# Reading a nanobody interface on a saposin B-type protein

The target is a saposin B-type domain-containing protein from Chitinophaga, possibly just one domain of it. The site is mostly strands and loops, and the binder is a 115-residue nanobody. All structures and outcomes here are computed predictions and may not reflect real binding.

Target sequence: MEITFHILLHLKTMDGHENFGKFCMGHDREAAESIFHQLKGNSNVTDQCGLCLEFIEMHDNLPYNIRLMSCTLDQLAENVKIITKETFKRFAV

Starting nanobody: QVQLQESGGGLVQAGGSLRLSCAVSGISASLLAVYWYRQAPGKQRELVAIIRRLAPPAYADSAKGRFTISRDNTKNTVYLQMDNLKPEDTAVYYCNADRQGTQYWGQGTQVTVSS

Structure prediction before any mutation:
């Protein structure tokens, strides 16, 4: 069926982590993984992670191959720039 | 060293219940995404349920409303509660864990549902 890649943004609240944003990275595993590897943060994610990025491979509506990264607010801003620039390069070419 | 061991399979009548366990050693289960897969004879292995760190569990359509995945961090164990079992649920059930790209598999536990 269809396989798509996503980067989800999670914020820790009193009730646990809540998703507050999602980037659709398309169907190309290598391109999506390359972008995720450029992002700034710490792959050693603890339960105290305030801001977390989740890279997921979706098969239809089910998540597979999950990767996590924690980051600071400043790193989140830089990561959004990276994701946006790399996505624009793929479509502008 | 991360290891997974399934247990709790067996023979059960249709309409019955079983609880599968996936005991995790070598790492806290809270640091993993844990999947339950199943494979019936002659069929491809299919995802049944997943519990992940930052979101509620997800279920395949065949499991929704009947199966519940949960994690007990004090026992370092992930469970699959299977209710209202049907003959078509007959399969070997595997737990699988993913830690940032590294996958671990259990050996599987047989579930047989008789009519």

Numbering is sequential along each chain, not by an antibody scheme. Mutations are always in the binder, and the baseline is the best design so far.

## Trial 1

Q: Does Y35→R/I50→S/R52→V leave predicted binding better or worse than the baseline?

A: Far worse, with no reliable pose. In the baseline, Y35 of CDR1 lies against target Y64 and hydrogen-bonds to the target N65 backbone. In CDR2, I50 touches target P63 and R52 forms a salt bridge with target E54. Ring, hydrophobic contact and charge pair go together, so blame cannot be divided.

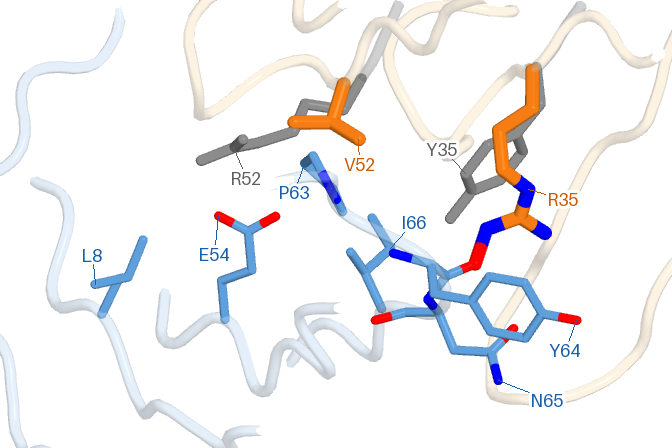
R52→V and Y35→R near target E54 and Y64, with old side chains gray, new ones orange and target residues blue. The close-ups each come from a single predicted structure, whose polar contacts are dashed; some don't hold up in repeat predictions, and the text doesn't count them.

## Trial 2

Q: Is S30→N/Y35→F/D98→E expected to bind worse than the baseline?

A: Yes, and its placement is uncertain. Binder S30 only grazes target D47. Phenylalanine lacks Y35's hydroxyl, and glutamate lengthens the CDR3 acid that pairs with target R67. Either could disturb a polar contact.

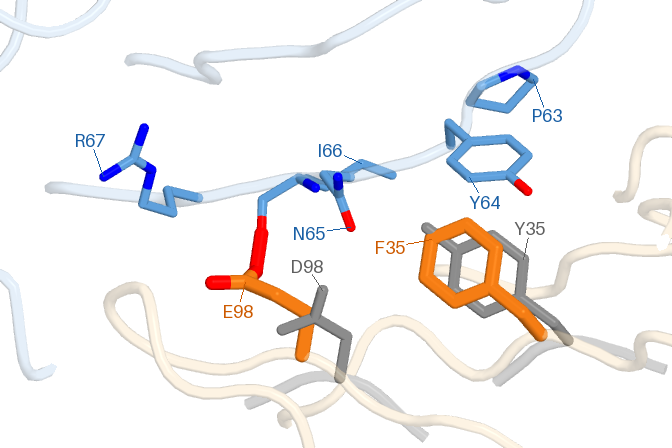
Y35→F and D98→E near target Y64, N65 and R67.

## Trial 3

Q: How is I50→V/L54→F/D98→N predicted to bind, compared with the baseline?

A: More tightly, so it becomes the baseline. V50 still touches target P63. In CDR2, F54 keeps leucine's contacts with target H10, H17, C52 and L68 and adds target E54, perhaps because a broad ring covers this patch better. N98 gives up the salt bridge to target R67, which appears dispensable here.

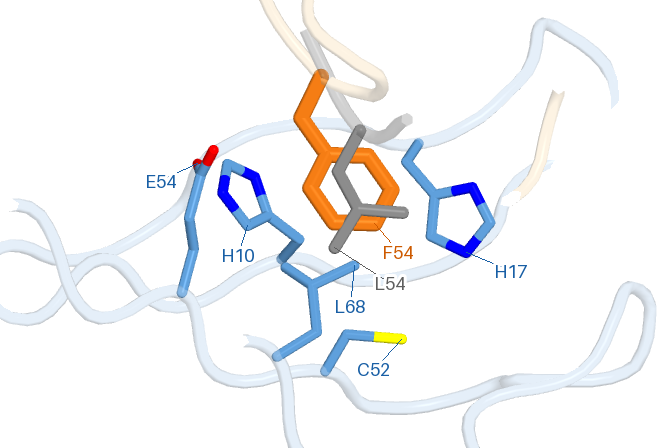
L54→F among target H10, H17, C52, E54 and L68.

## Trial 4

Q: Does F54→I/Y59→F/R99→V improve or weaken predicted binding?

A: It weakens it. The smaller I54 loses target C52 and E54, while V99 in CDR3 cannot make arginine's hydrogen bond to target N44. Either loss may matter. Binder residue 59 only brushes target L62, before and after.

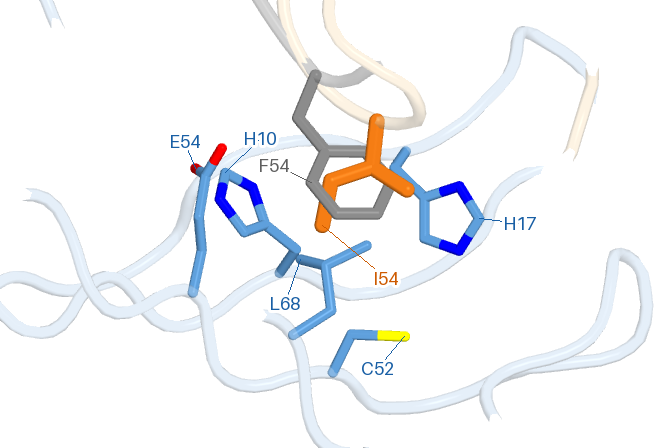
F54→I near target H10, H17, C52 and L68.

## Trial 5

Q: Is L31→I/A33→V/A58→V modelled to bind worse than the baseline?

A: No, far better, and it is the new baseline. V33 in CDR1 and V58 in CDR2 keep the alanines' partners, target I66 and P63 respectively, and plausibly fit them more snugly. I31 lets go of target T46 and D47, while binder R53 gains a salt bridge to that D47 and a hydrogen bond to the target V45 backbone.

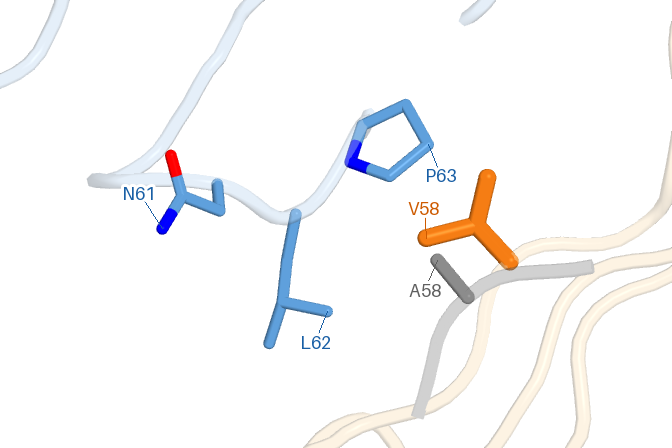
A58→V beside target N61, L62 and P63.

## Trial 6

Q: How does Y35→T/R52→I compare with the baseline in predicted binding?

A: It is much weaker, with no dependable pose. Threonine lacks the ring that meets target Y64 and is probably too short for tyrosine's backbone hydrogen bonds to target N65 and I66. Isoleucine cannot pair with target E54.

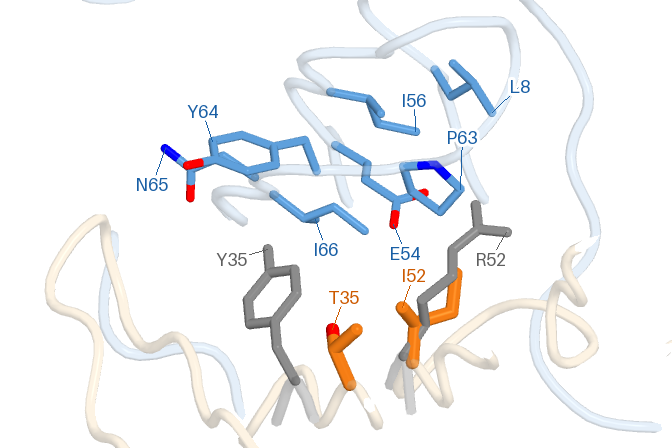
R52→I and Y35→T near target E54, Y64 and I66.

## Trial 7

Q: Does Y35→D/V58→Y leave computed binding better or worse?

A: Far worse, and the binder cannot be placed reliably. Aspartate puts a short, charged group where a ring met target Y64, and tyrosine may be too bulky for valine's place beside target P63.

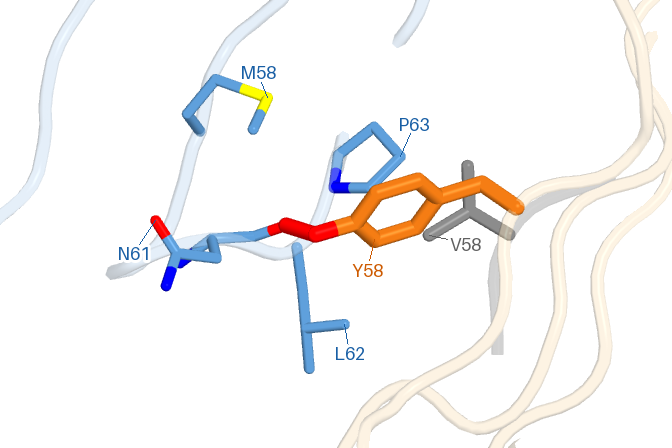
V58→Y beside target N61, L62 and P63.

## Trial 8

Q: Is N98→R/Q100→L predicted to bind worse than the baseline?

A: Yes, far worse. Binder N98 had no stable contact, whereas R98 reaches target Y64 and N65. Meanwhile, framework residues Y37 and L47 lose that Y64, and binder Y35 loses its bond to target N65, suggesting that arginine displaces useful contacts. L100 also forfeits glutamine's hydrogen bond to target N44.

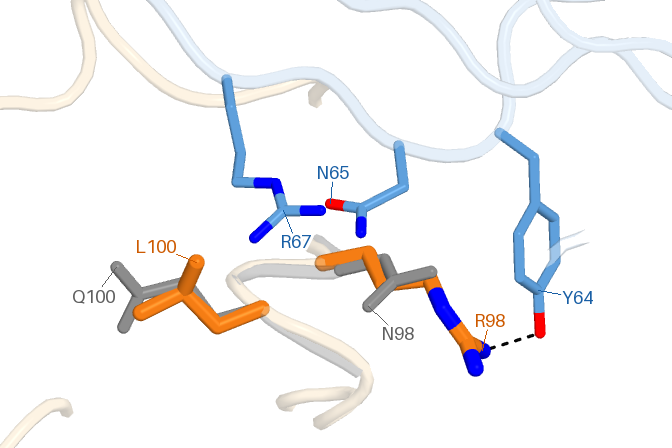
N98→R and Q100→L near target Y64, N65 and R67, with the old binder laid onto the new pose.

## Trial 9

Q: How is Y35→V/R52→F/N98→D expected to bind, relative to the baseline?

A: Much more weakly, without a trustworthy pose. Restoring the acid that once paired with target R67 does not offset the other mutations, which remove the ring against target Y64 and the positive charge beside target E54.

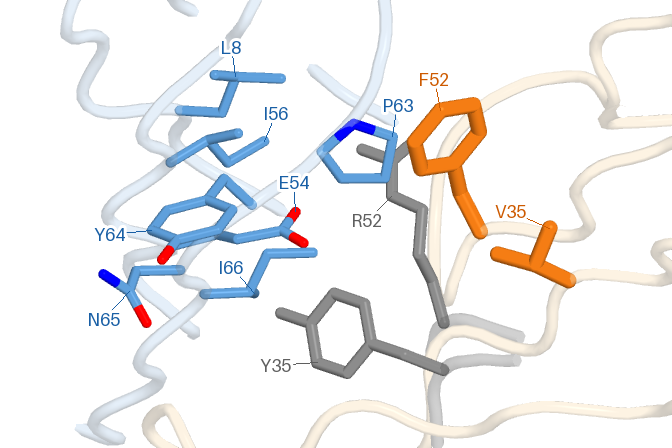
R52→F and Y35→V near target E54, P63 and Y64.

## Trial 10

Q: Does L32→A/V50→I help or hurt predicted binding?

A: It hurts greatly. The pose shifts: A32 meets target I66 and L68, where leucine had no lasting contact, and binder Y37 and L47 leave target Y64. I50 still touches target P63. Since the starting design accommodates I50, L32 may be supporting CDR1's shape, though this is not isolated.

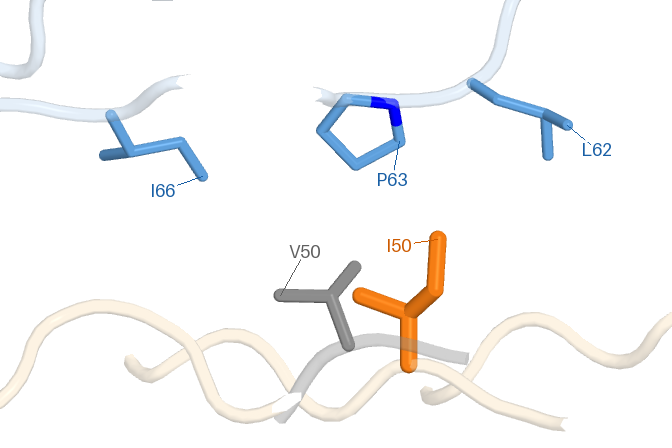
V50→I near target L62, P63 and I66.

## Trial 11

Q: Is V34→F/G101→V computed to bind worse than the baseline?

A: No, better, and it becomes the baseline. V101 gives CDR3 a side chain to rest against target R67, while binder N98 and Q100 gain hydrogen bonds to the backbone of target I66 and L68, respectively. Replacing flexible glycine may steady the loop. Binder residue 34 stays off the target, so any contribution is probably indirect.

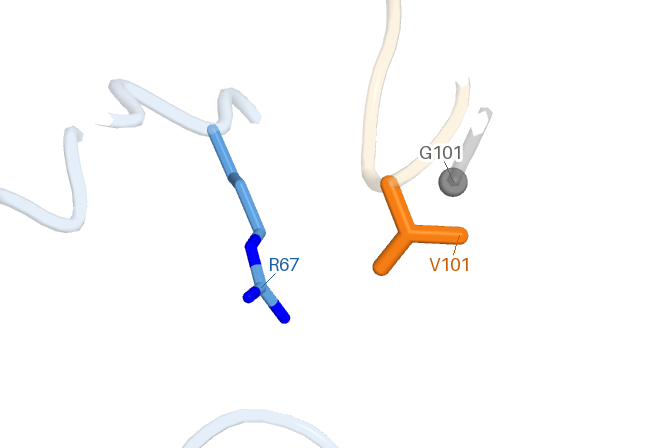
G101→V beside target R67.

## Trial 12

Q: How does predicted binding of I31→L/R53→Y compare with the baseline?

A: It is weaker. Y53 in CDR2 lies against target T46 and D47, giving up arginine's salt bridge, its bond to the target V45 backbone and its contact with target L68. L31 meets target N44, where isoleucine only skimmed target V45. Either mutation could be responsible.

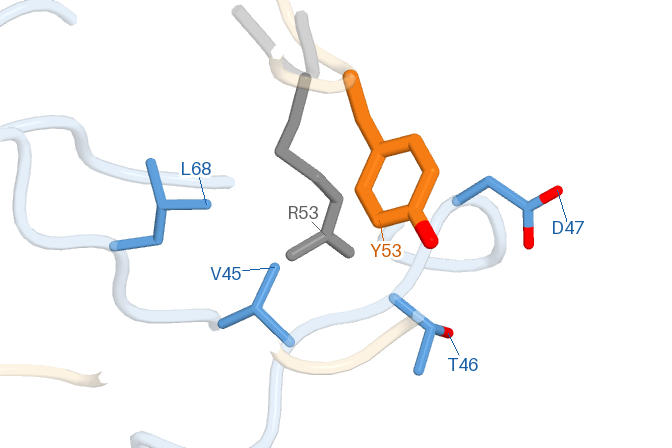
R53→Y near target V45, T46, D47 and L68.

## Trial 13

Q: Does R53→M/F54→T/Q100→W leave modelled binding better or worse?

A: Worse. M53 and W100 touch more of the target but lose the polar bonds of arginine and glutamine. T54 hydrogen-bonds to target E54 and keeps target H10, yet leaves target H17, V45, C52 and L68. Broader contact elsewhere apparently cannot cover these losses.

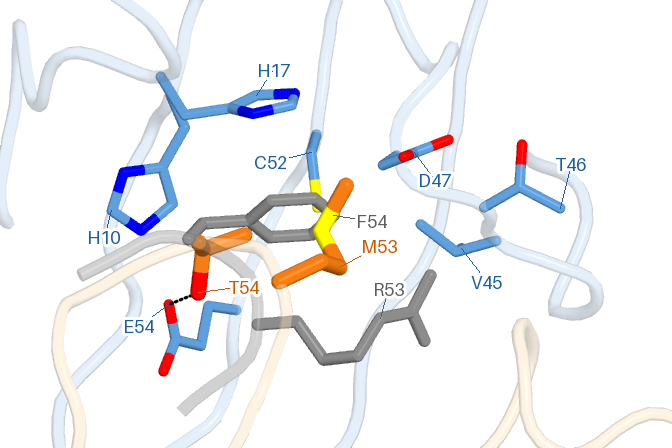
F54→T and R53→M near target H10, H17, D47 and E54.

## Trial 14

Q: Is V50→I/F54→R/Y59→F expected to bind worse than the baseline?

A: Yes, far worse, with no convincing pose. The mutations beside target P63 and L62 are conservative. The likelier cause is R54, which brings a flexible, charged side chain to the largely nonpolar patch that phenylalanine covered.

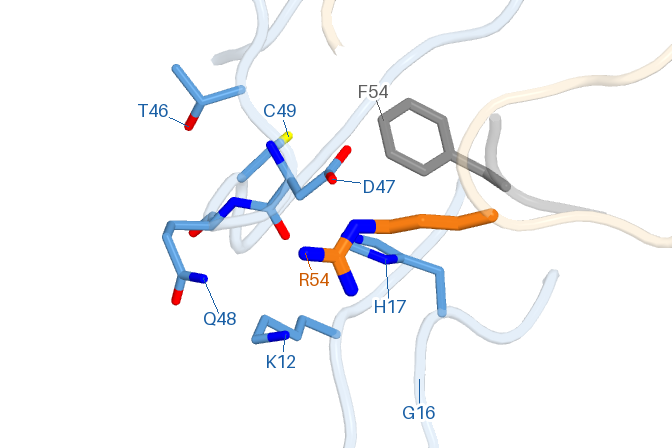
F54→R near target K12, H17 and D47, with the variant laid onto the earlier design's pose.

## Trial 15

Q: How is Y35→I/V50→L/Q100→I predicted to bind against the baseline?

A: Much more weakly, and no pose is dependable. Isoleucine side chains cannot supply Y35's hydrogen bonds to target N65 and I66, or Q100's to target L68. L50 also adds bulk beside target P63.

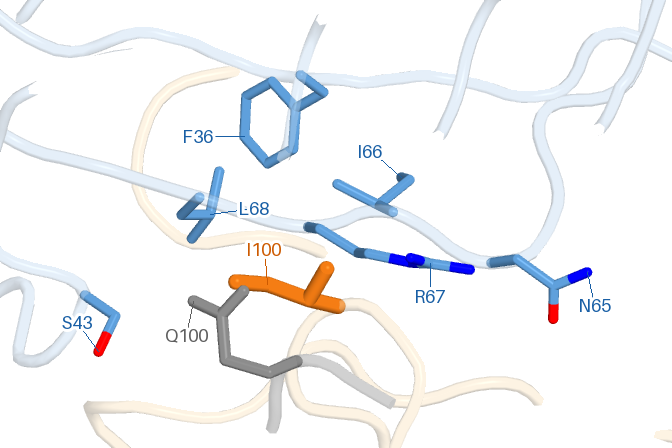
Q100→I near target S43, R67 and L68, with the variant laid onto the earlier design's pose.

## Trial 16

Q: Does R53→F/F54→L/R99→N strengthen or weaken expected binding?

A: It weakens it. F53 spreads over the target's V45–C49 loop but cannot form arginine's polar bonds. L54 keeps most of phenylalanine's partners, trading target V45 for E54. The shorter N99 loses the hydrogen bond to target N44.

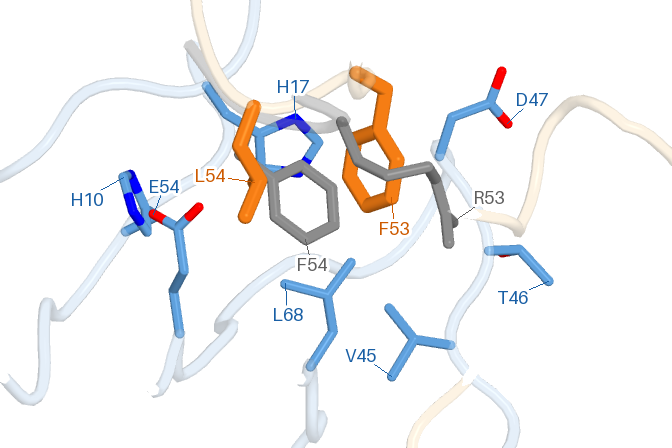
F54→L and R53→F near target H10, H17, V45 and D47.

## Trial 17

Q: Is R53→Y/Y59→F/V101→I predicted to bind worse than the baseline?

A: No, they are comparable, and the baseline stays. Y53 again trades polar bonds for contact with target T46 and D47. F59 still grazes target L62, I101 stays on target R67, and binder I31 gains target N44. The salt bridge thus looks replaceable. Trial 12's decline may reflect L31, or the other mutations may compensate here.

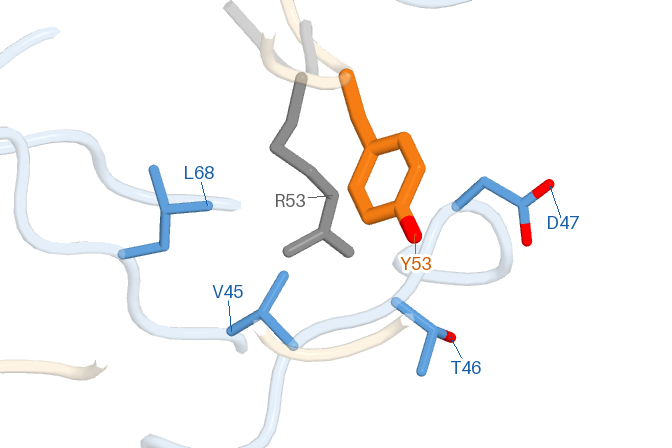
R53→Y beside target V45, T46, D47 and L68.

## What the target wants

The best design comes from trial 11 and carries L31→I/A33→V/V34→F/I50→V/L54→F/A58→V/D98→N/G101→V. It is predicted to bind far better than the start, with a confidently modelled interface.

Final nanobody: QVQLQESGGGLVQAGGSLRLSCAVSGISASILVFYWYRQAPGKQRELVAVIRRFAPPVYADSAKGRFTISRDNTKNTVYLQMDNLKPEDTAVYYCNANRQVTQYWGQGTQVTVSS

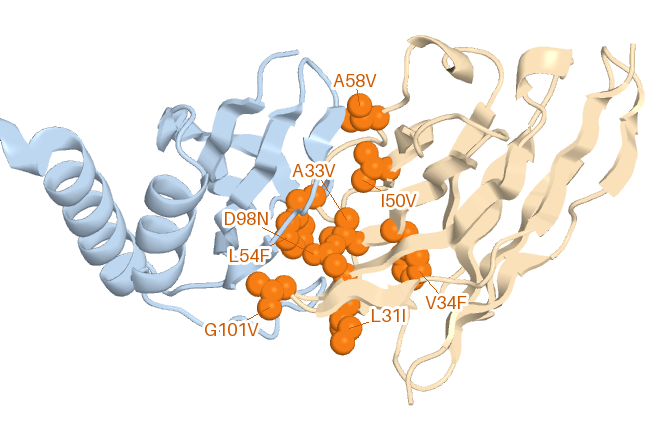
The final complex, with the target pale blue, the binder pale orange and side chains that differ from the start as orange spheres.

The predictions favor binder Y35, Y37 and L47 gathered around target Y64, with Y35 hydrogen-bonding to the adjacent backbone, and binder R52 paired with target E54. Every variant replacing Y35 or R52 loses a reliable pose, although neither is changed alone and R52 only ever changes with Y35.

They also favor compact valines at binder positions 50 and 58 against target P63, at 33 against target I66 and at 101 against target R67. The patch formed by target H10, H17, C52 and L68 appears best served by the aromatic ring of binder F54. Polar N98, R99 and Q100 in CDR3 supply hydrogen bonds, and binder position 53 can take arginine or, in one combination, tyrosine.

The predictions discourage small or charged residues at binder position 54, hydrophobic replacements at 99 and 100, and mutations that pull the framework off target Y64, even when they add contacts elsewhere.